# Designing a nanobody against a DUF4102 domain-containing protein

The target is a DUF4102 domain-containing protein from Gammaproteobacteria: MKLCARQVAASRPMVTPYKMTDGGGLYLEVNTNGSKAWRMKYRFGGKEKRLSFGMYPLVSLADAPIIFRRVSHEYIYGSKKY

The starting nanobody, numbered sequentially along its chain: QVQLQESGGGLVQAGSSLRLACAATGSDFSKYNMGWYRQAPGKQRGMVAIIYVVGFIQYADSVKGRFTISRDNAKNTVYLQMNSLKPEDTATYYCHALLFEEEDEGAPAPDYWGQGTQVTVSS

Modelled complex:
């Protein structure tokens, strides 16, 4: 299920943070102050962790899936060598 | 908490080069995606370049081939080498740090901005 430009542009802050999924584990998190961050959640060692890829609209809807696939693949399959 | 301080801005002629630096203090710099953003008067702040913790780099199309972002974790500093400057590059340039990975849910992703440094490119 993929986000479209209209959905993202229409998103507004609410009383609690919420997520808009783009599929494959990528989502846009809309916070109460109106900030929108591209994020993913994964589990490692029995713990849930969250990655952040950048802020919308500074990182665009067109670019976010590309960054997500490149960065998350390198980080998770590269086994966090850093 | 991270504190960011930009330097290296100034007034230059078109075609010149400048090197911006952003020194980070207060946290482990290697855990942050670092970026440069710029804002001209009356315009929205826009992405210039981002360097991710894993080493992947993204540039805005308008600066590809002219600007280079790099980081030096030993000095807790990120740089922006700006070549072939154009008048449309005139802006306040801001350093940005975004925590790449965290365990807590519900809080906004921790991010921090510098105060900005002015770059003015005359024709």

All structures and binding outcomes described here come from computation, not measurement.

## Positions in CDR2 and CDR3

The first mutant, V54I/G106D, leaves the modelled interaction about as strong as before. In CDR2, V54 rests against the target's helix at V71, E74 and Y75, and isoleucine trades E74 for R70. Position 106 in CDR3 only grazes the target with either side chain. Nearby gains and losses may cancel out, and the starting design remains the template.

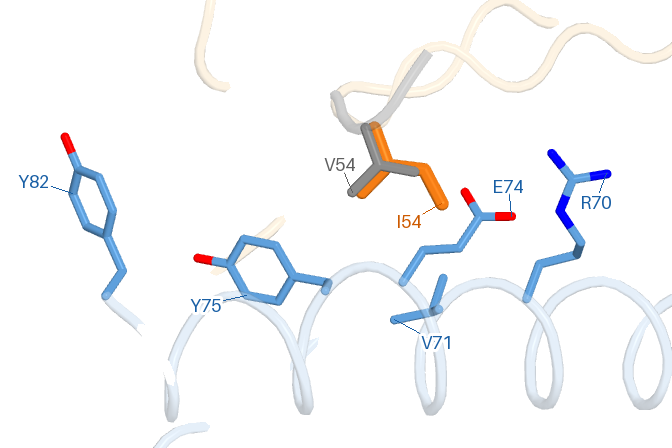
V54I beside target residues R70, V71, E74 and Y75, with the old side chain in gray, the new one in orange and the target in blue. Only one of the repeated predictions is pictured each time, with dashes for its possible hydrogen bonds; the text follows the consensus of the predictions, so the two can differ.

E103K is predicted to destabilize the complex severely. The binder's E103 hovers near the target's K47, E48, K49 and R50, and with lysine there, no reliable binding arrangement emerges. That stretch is mostly positive, so charge repulsion is a plausible cause. The change is dropped.

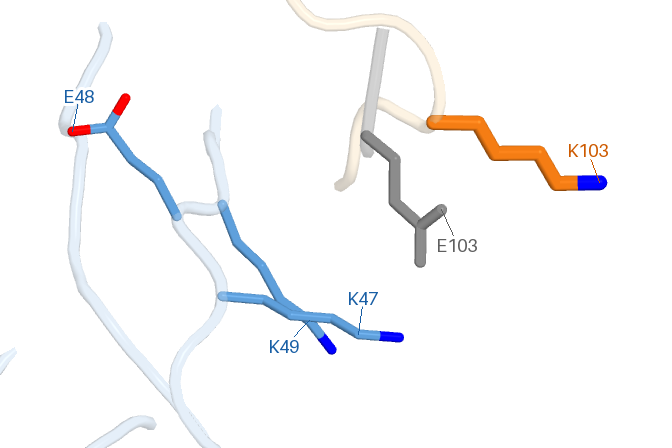
E103K next to the target's K47, E48 and K49.

With V54T, the modelled interaction gets stronger. Threonine is about the size of valine but swaps a methyl for a hydroxyl. It gives up the target's V71, stays against E74 and Y75, and forms a hydrogen bond to E74. A small polar group seems to suit this partly charged stretch of helix. This mutant becomes the template.

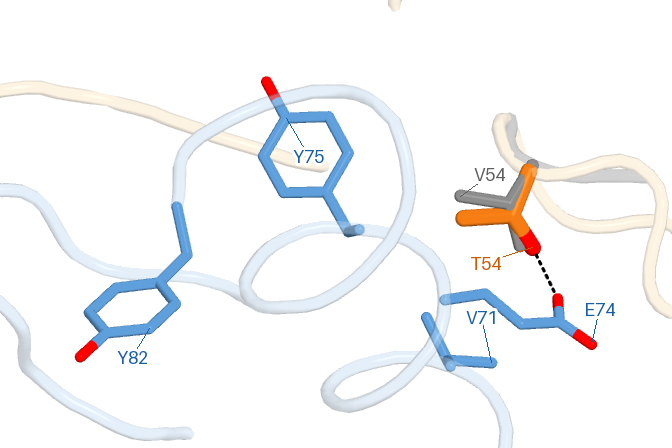
V54T with target residues V71, E74 and Y75.

## CDR3 along the target's strands

The predicted effect of E102Y is negative. The binder's E102 forms a salt bridge with the target's R39 and pairs its backbone with R50. Tyrosine keeps the backbone bond and lies against both arginines, but offers R39 only a neutral hydrogen bond. Framework residue R45 also loses touch with the target's L58. The bulky ring may fit poorly here, and the template keeps glutamate.

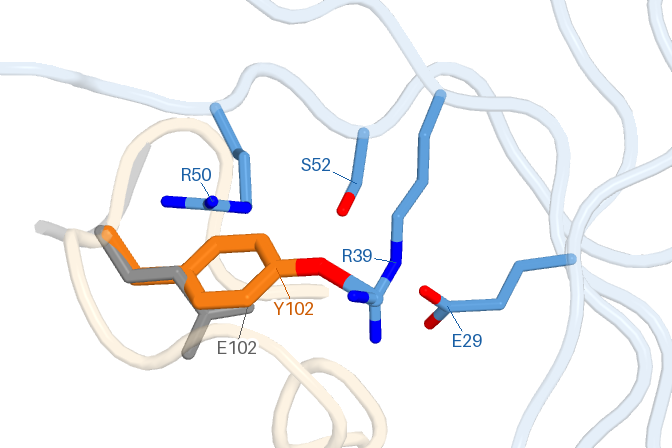
E102Y among the target's E29, R39, R50 and S52.

L99R/D111R also weakens the modelled interaction. Binder position 99 only skims the target's S52, before and after. R111 reaches further than the aspartate did, hydrogen bonding to the target's S35 and leaning on M55, while the binder's E102 gains a salt bridge with R50. These gains do not explain the loss. Extra positive charge near a basic surface could be the cost, but neither change is isolated and neither is kept.

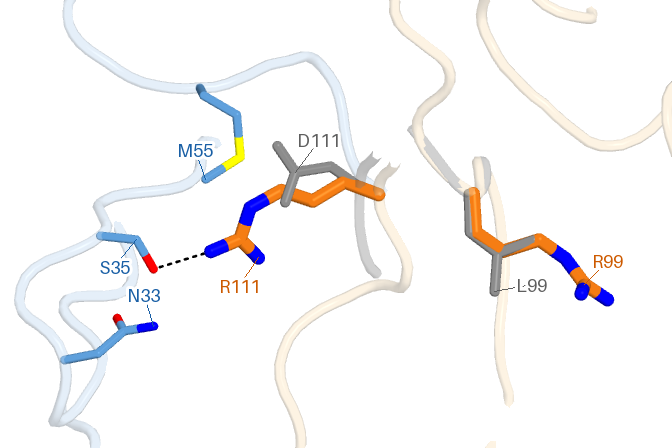
L99R/D111R, shown with target residues N33, S35 and M55.

F100M/E102D is predicted to stabilize the complex. The binder's F100 sits against a hydrophobic patch of the target made of L51, V71 and Y75, with its backbone bonded to S52. Methionine preserves all of this and reaches F53 too, perhaps because a flexible chain follows the surface better than a rigid ring. D102 forms salt bridges with both R39 and R50.

Elsewhere, the binder's V53 meets Y75, Q58 hydrogen bonds to D63, and E101 pairs with K49. The T54 hydrogen bond to the target's E74 disappears, so it is apparently dispensable. Both changes enter the template.

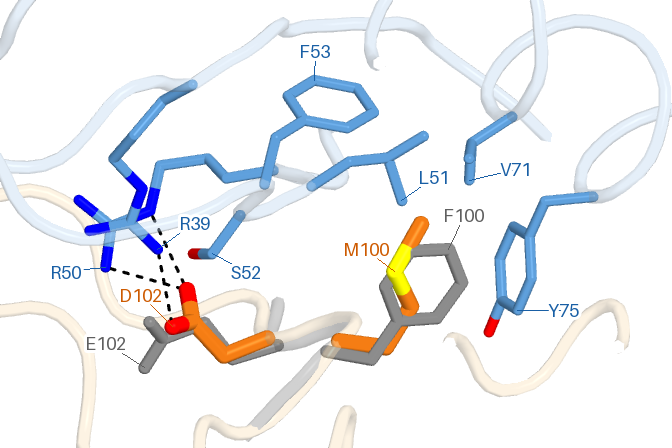
F100M/E102D with the target's R39, R50, L51, F53, V71 and Y75.

Reverting one of them with D102E has a neutral predicted effect. Glutamate keeps the salt bridge to the target's R39 and the backbone bond to R50, though it loses the R50 salt bridge. Since either acid does equally well, F100M probably accounts for the previous gain. D102 stays in the template.

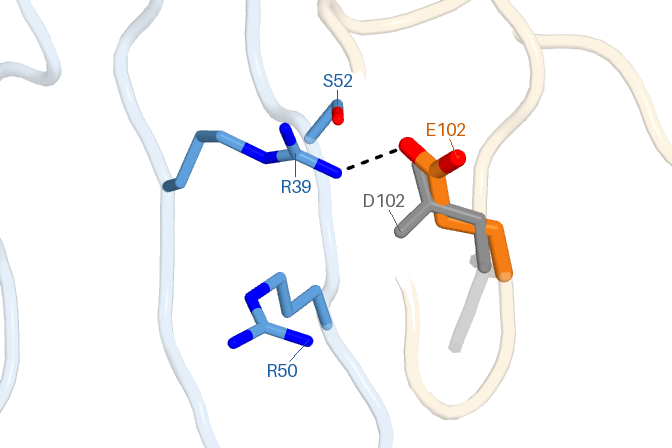
D102E beside target residues R39, R50 and S52.

D102N likewise makes little difference to the modelled interaction. Asparagine replaces the salt bridges with a hydrogen bond to the target's R39, and the backbone pairing with R50 holds. Charge therefore looks optional here, which suggests that tyrosine's problem was its size or shape. The template is unchanged.

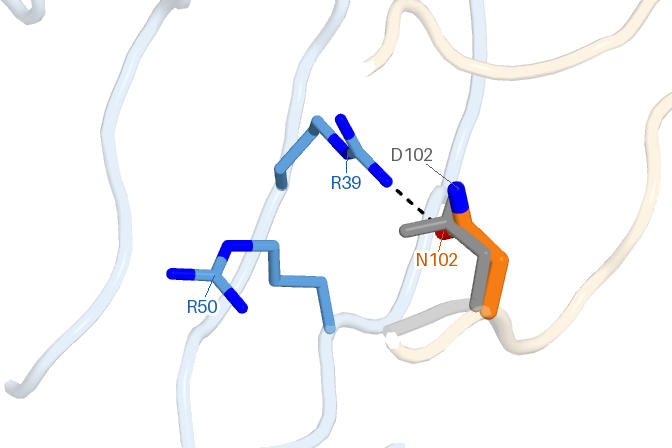
D102N with the target's R39 and R50.

E103Y is predicted neither to stabilize nor to destabilize the complex. In the current template, E103 has a salt bridge with the target's K49, whereas tyrosine lies along K47 and K49. The long hydrocarbon stems of lysines can accommodate a ring, which may offset the lost charge pair. E103 is retained.

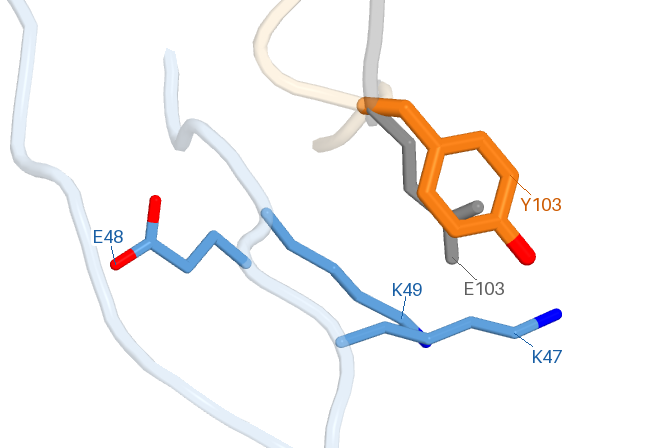
E103Y against target residues K47, E48 and K49.

For D111Y, the predicted effect is again negligible. The binder's aspartate hardly reaches the target's M55, while tyrosine makes proper contact with it. Covering this peripheral spot seems to be worth little, and the change is not adopted.

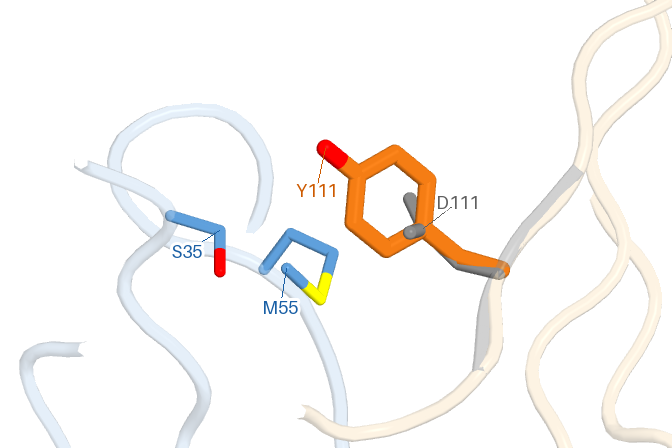
D111Y near the target's S35 and M55.

The modelled interaction holds steady with D102E/D104Y. E102 keeps the salt bridges to the target's R39 and R50. Y104 retains the aspartate's backbone bond to R50, adds hydrogen bonds to K19 and the backbone of E48, and spreads across K19, K41, E48 and K49. Meanwhile, the binder's E101 loses its salt bridge with K49. The broader footprint brings no net benefit, so the template stands.

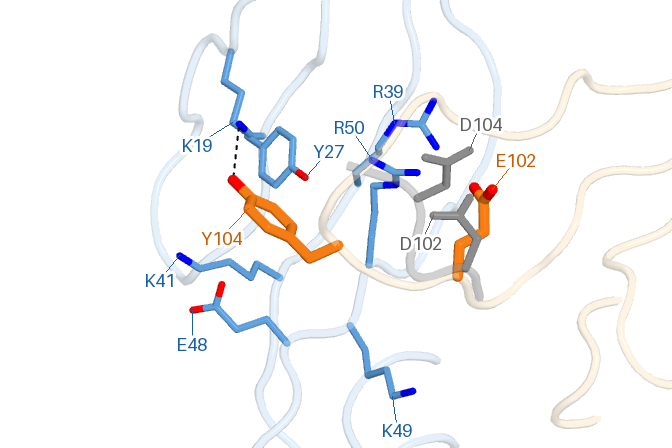
D102E/D104Y with target residues K19, R39, K41, E48, K49 and R50, the old binder overlaid on the new pose.

## The helix face and the flanks of CDR3

With F56L/L98G, the modelled interaction gets much weaker. In CDR2, F56 covers the target's I67, R70 and V71, and the smaller leucine loses I67. In CDR3, L98 rests on the target's S52 and G54, where glycine makes no lasting contact and may also loosen the loop. The binder's Q58 loses its hydrogen bond to D63, and E101 and D102 lose their salt bridges to K49 and R39. Both changes remove hydrophobic bulk, but their shares of the damage cannot be separated. Both are discarded.

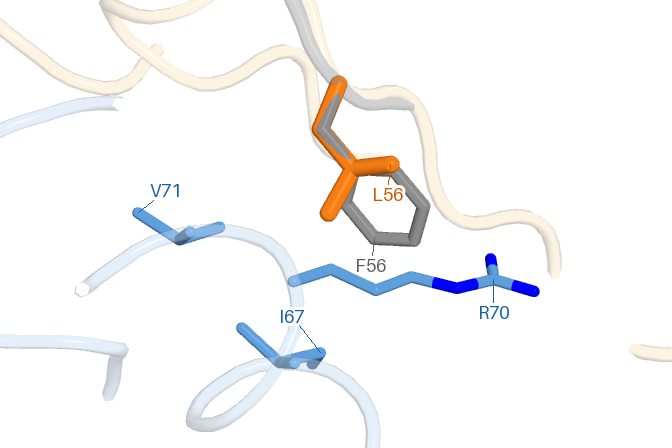
F56L against the target's I67, R70 and V71.

A109P has a positive predicted effect. The binder's alanine only brushes the target's A37, R39 and S52, whereas proline settles against them. Its ring also restricts the backbone and, following P108, may help hold CDR3 in shape. The target's R50 exchanges its salt bridge with D102 for one with the binder's E105, and loses its bond to the D104 backbone. This mutant is the new template.

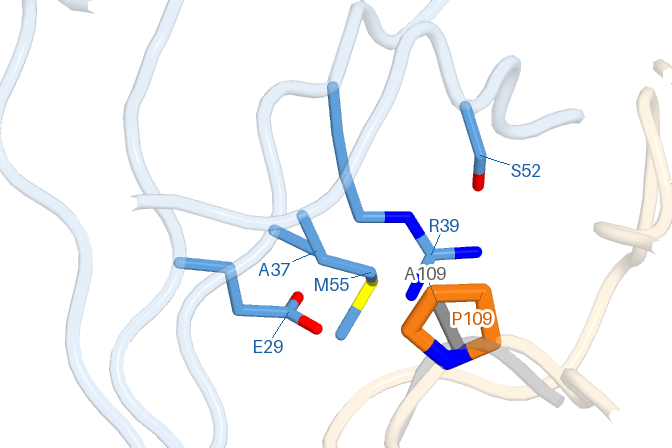
A109P with target residues A37, R39 and S52.

L99F is predicted to destabilize the complex. Like leucine, phenylalanine scarcely meets the target's S52, so the effect is probably indirect. Further along the loop, D102 loses its salt bridge with the target's R39, although E101 gains contacts with Y42 and Y75. A larger side chain may disturb how CDR3 folds, which would also fit the earlier mutant carrying L99R. Leucine stays.

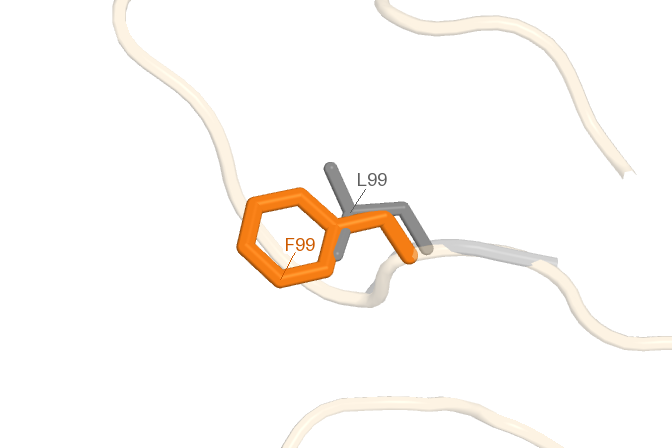
L99F, with no target residue close enough to be drawn.

The predicted effect of V53W/G106V is strongly negative. In the template, V53 touches the target's Y75 and G106 lies loosely near P17 and N31, but the mutant cannot be placed on the target with any confidence. Tryptophan might crowd the helix, or valine might block a turn that glycine allows. Either could be responsible, and neither is kept.

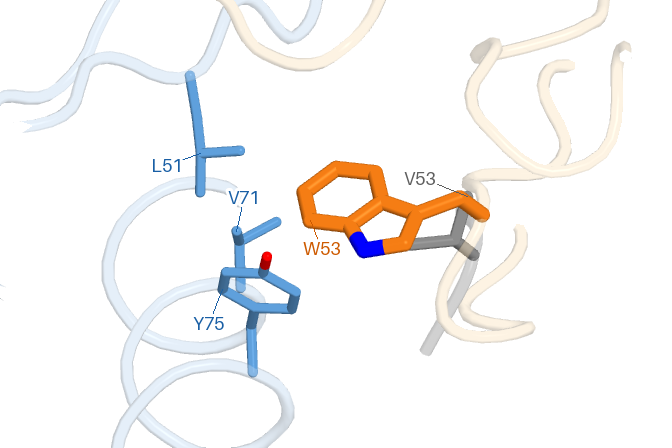
V53W near the target's L51, V71 and Y75.

Y52F leaves the predicted stability of the complex essentially unchanged. Removing the hydroxyl costs the binder a hydrogen bond to the backbone of the target's F53, but the ring still nestles against F53, I67 and V71. The ring appears to matter more than the hydroxyl. The template keeps tyrosine.

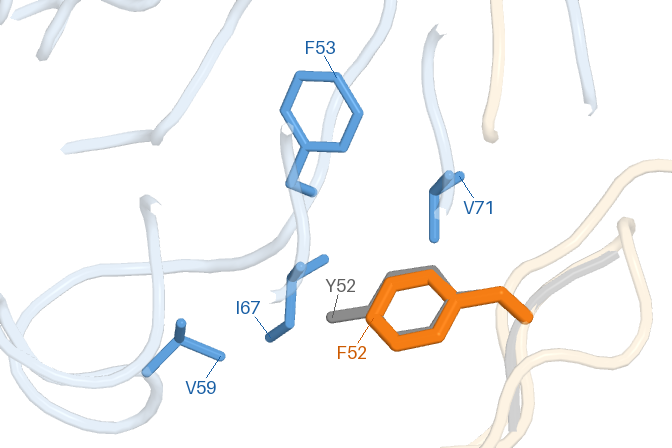
Y52F among target residues F53, V59, I67 and V71.

## The whole interface

The best design carries V54T/F100M/E102D/A109P. Its modelled interaction is much stronger than that of the starting nanobody, and its interface is predicted with confidence.

Its sequence is: QVQLQESGGGLVQAGSSLRLACAATGSDFSKYNMGWYRQAPGKQRGMVAIIYVTGFIQYADSVKGRFTISRDNAKNTVYLQMNSLKPEDTATYYCHALLMEDEDEGAPPPDYWGQGTQVTVSS

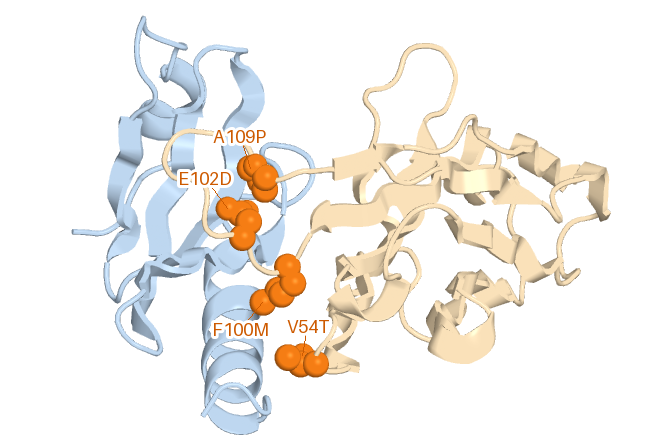
The final complex, with the target in pale blue, the binder in pale orange and the side chains that differ from the start as orange spheres.

The predictions favor a binder that covers the target's hydrophobic patch of L51, F53, I67, V71 and Y75. Methionine is preferred to phenylalanine at binder position 100, either tyrosine or phenylalanine serves at 52, and small, polar threonine suits 54 beside the target's E74. F56 and L98 are best kept, since shrinking them together is predicted to be very costly.

Along the target's strands, the favored designs pair the backbones of binder positions 100 and 102 with S52 and R50, and place proline at 109 against A37, R39 and S52. Position 102 accepts aspartate, glutamate or asparagine facing the target's R39. The acidic CDR3 complements this basic surface, although individual salt bridges appear replaceable.

The predictions argue against lysine at binder position 103, tyrosine at 102, phenylalanine at 99, and the pairs L99R/D111R and V53W/G106V. Tyrosines at 103, 104 or 111 add contact at the edges without improving predicted binding.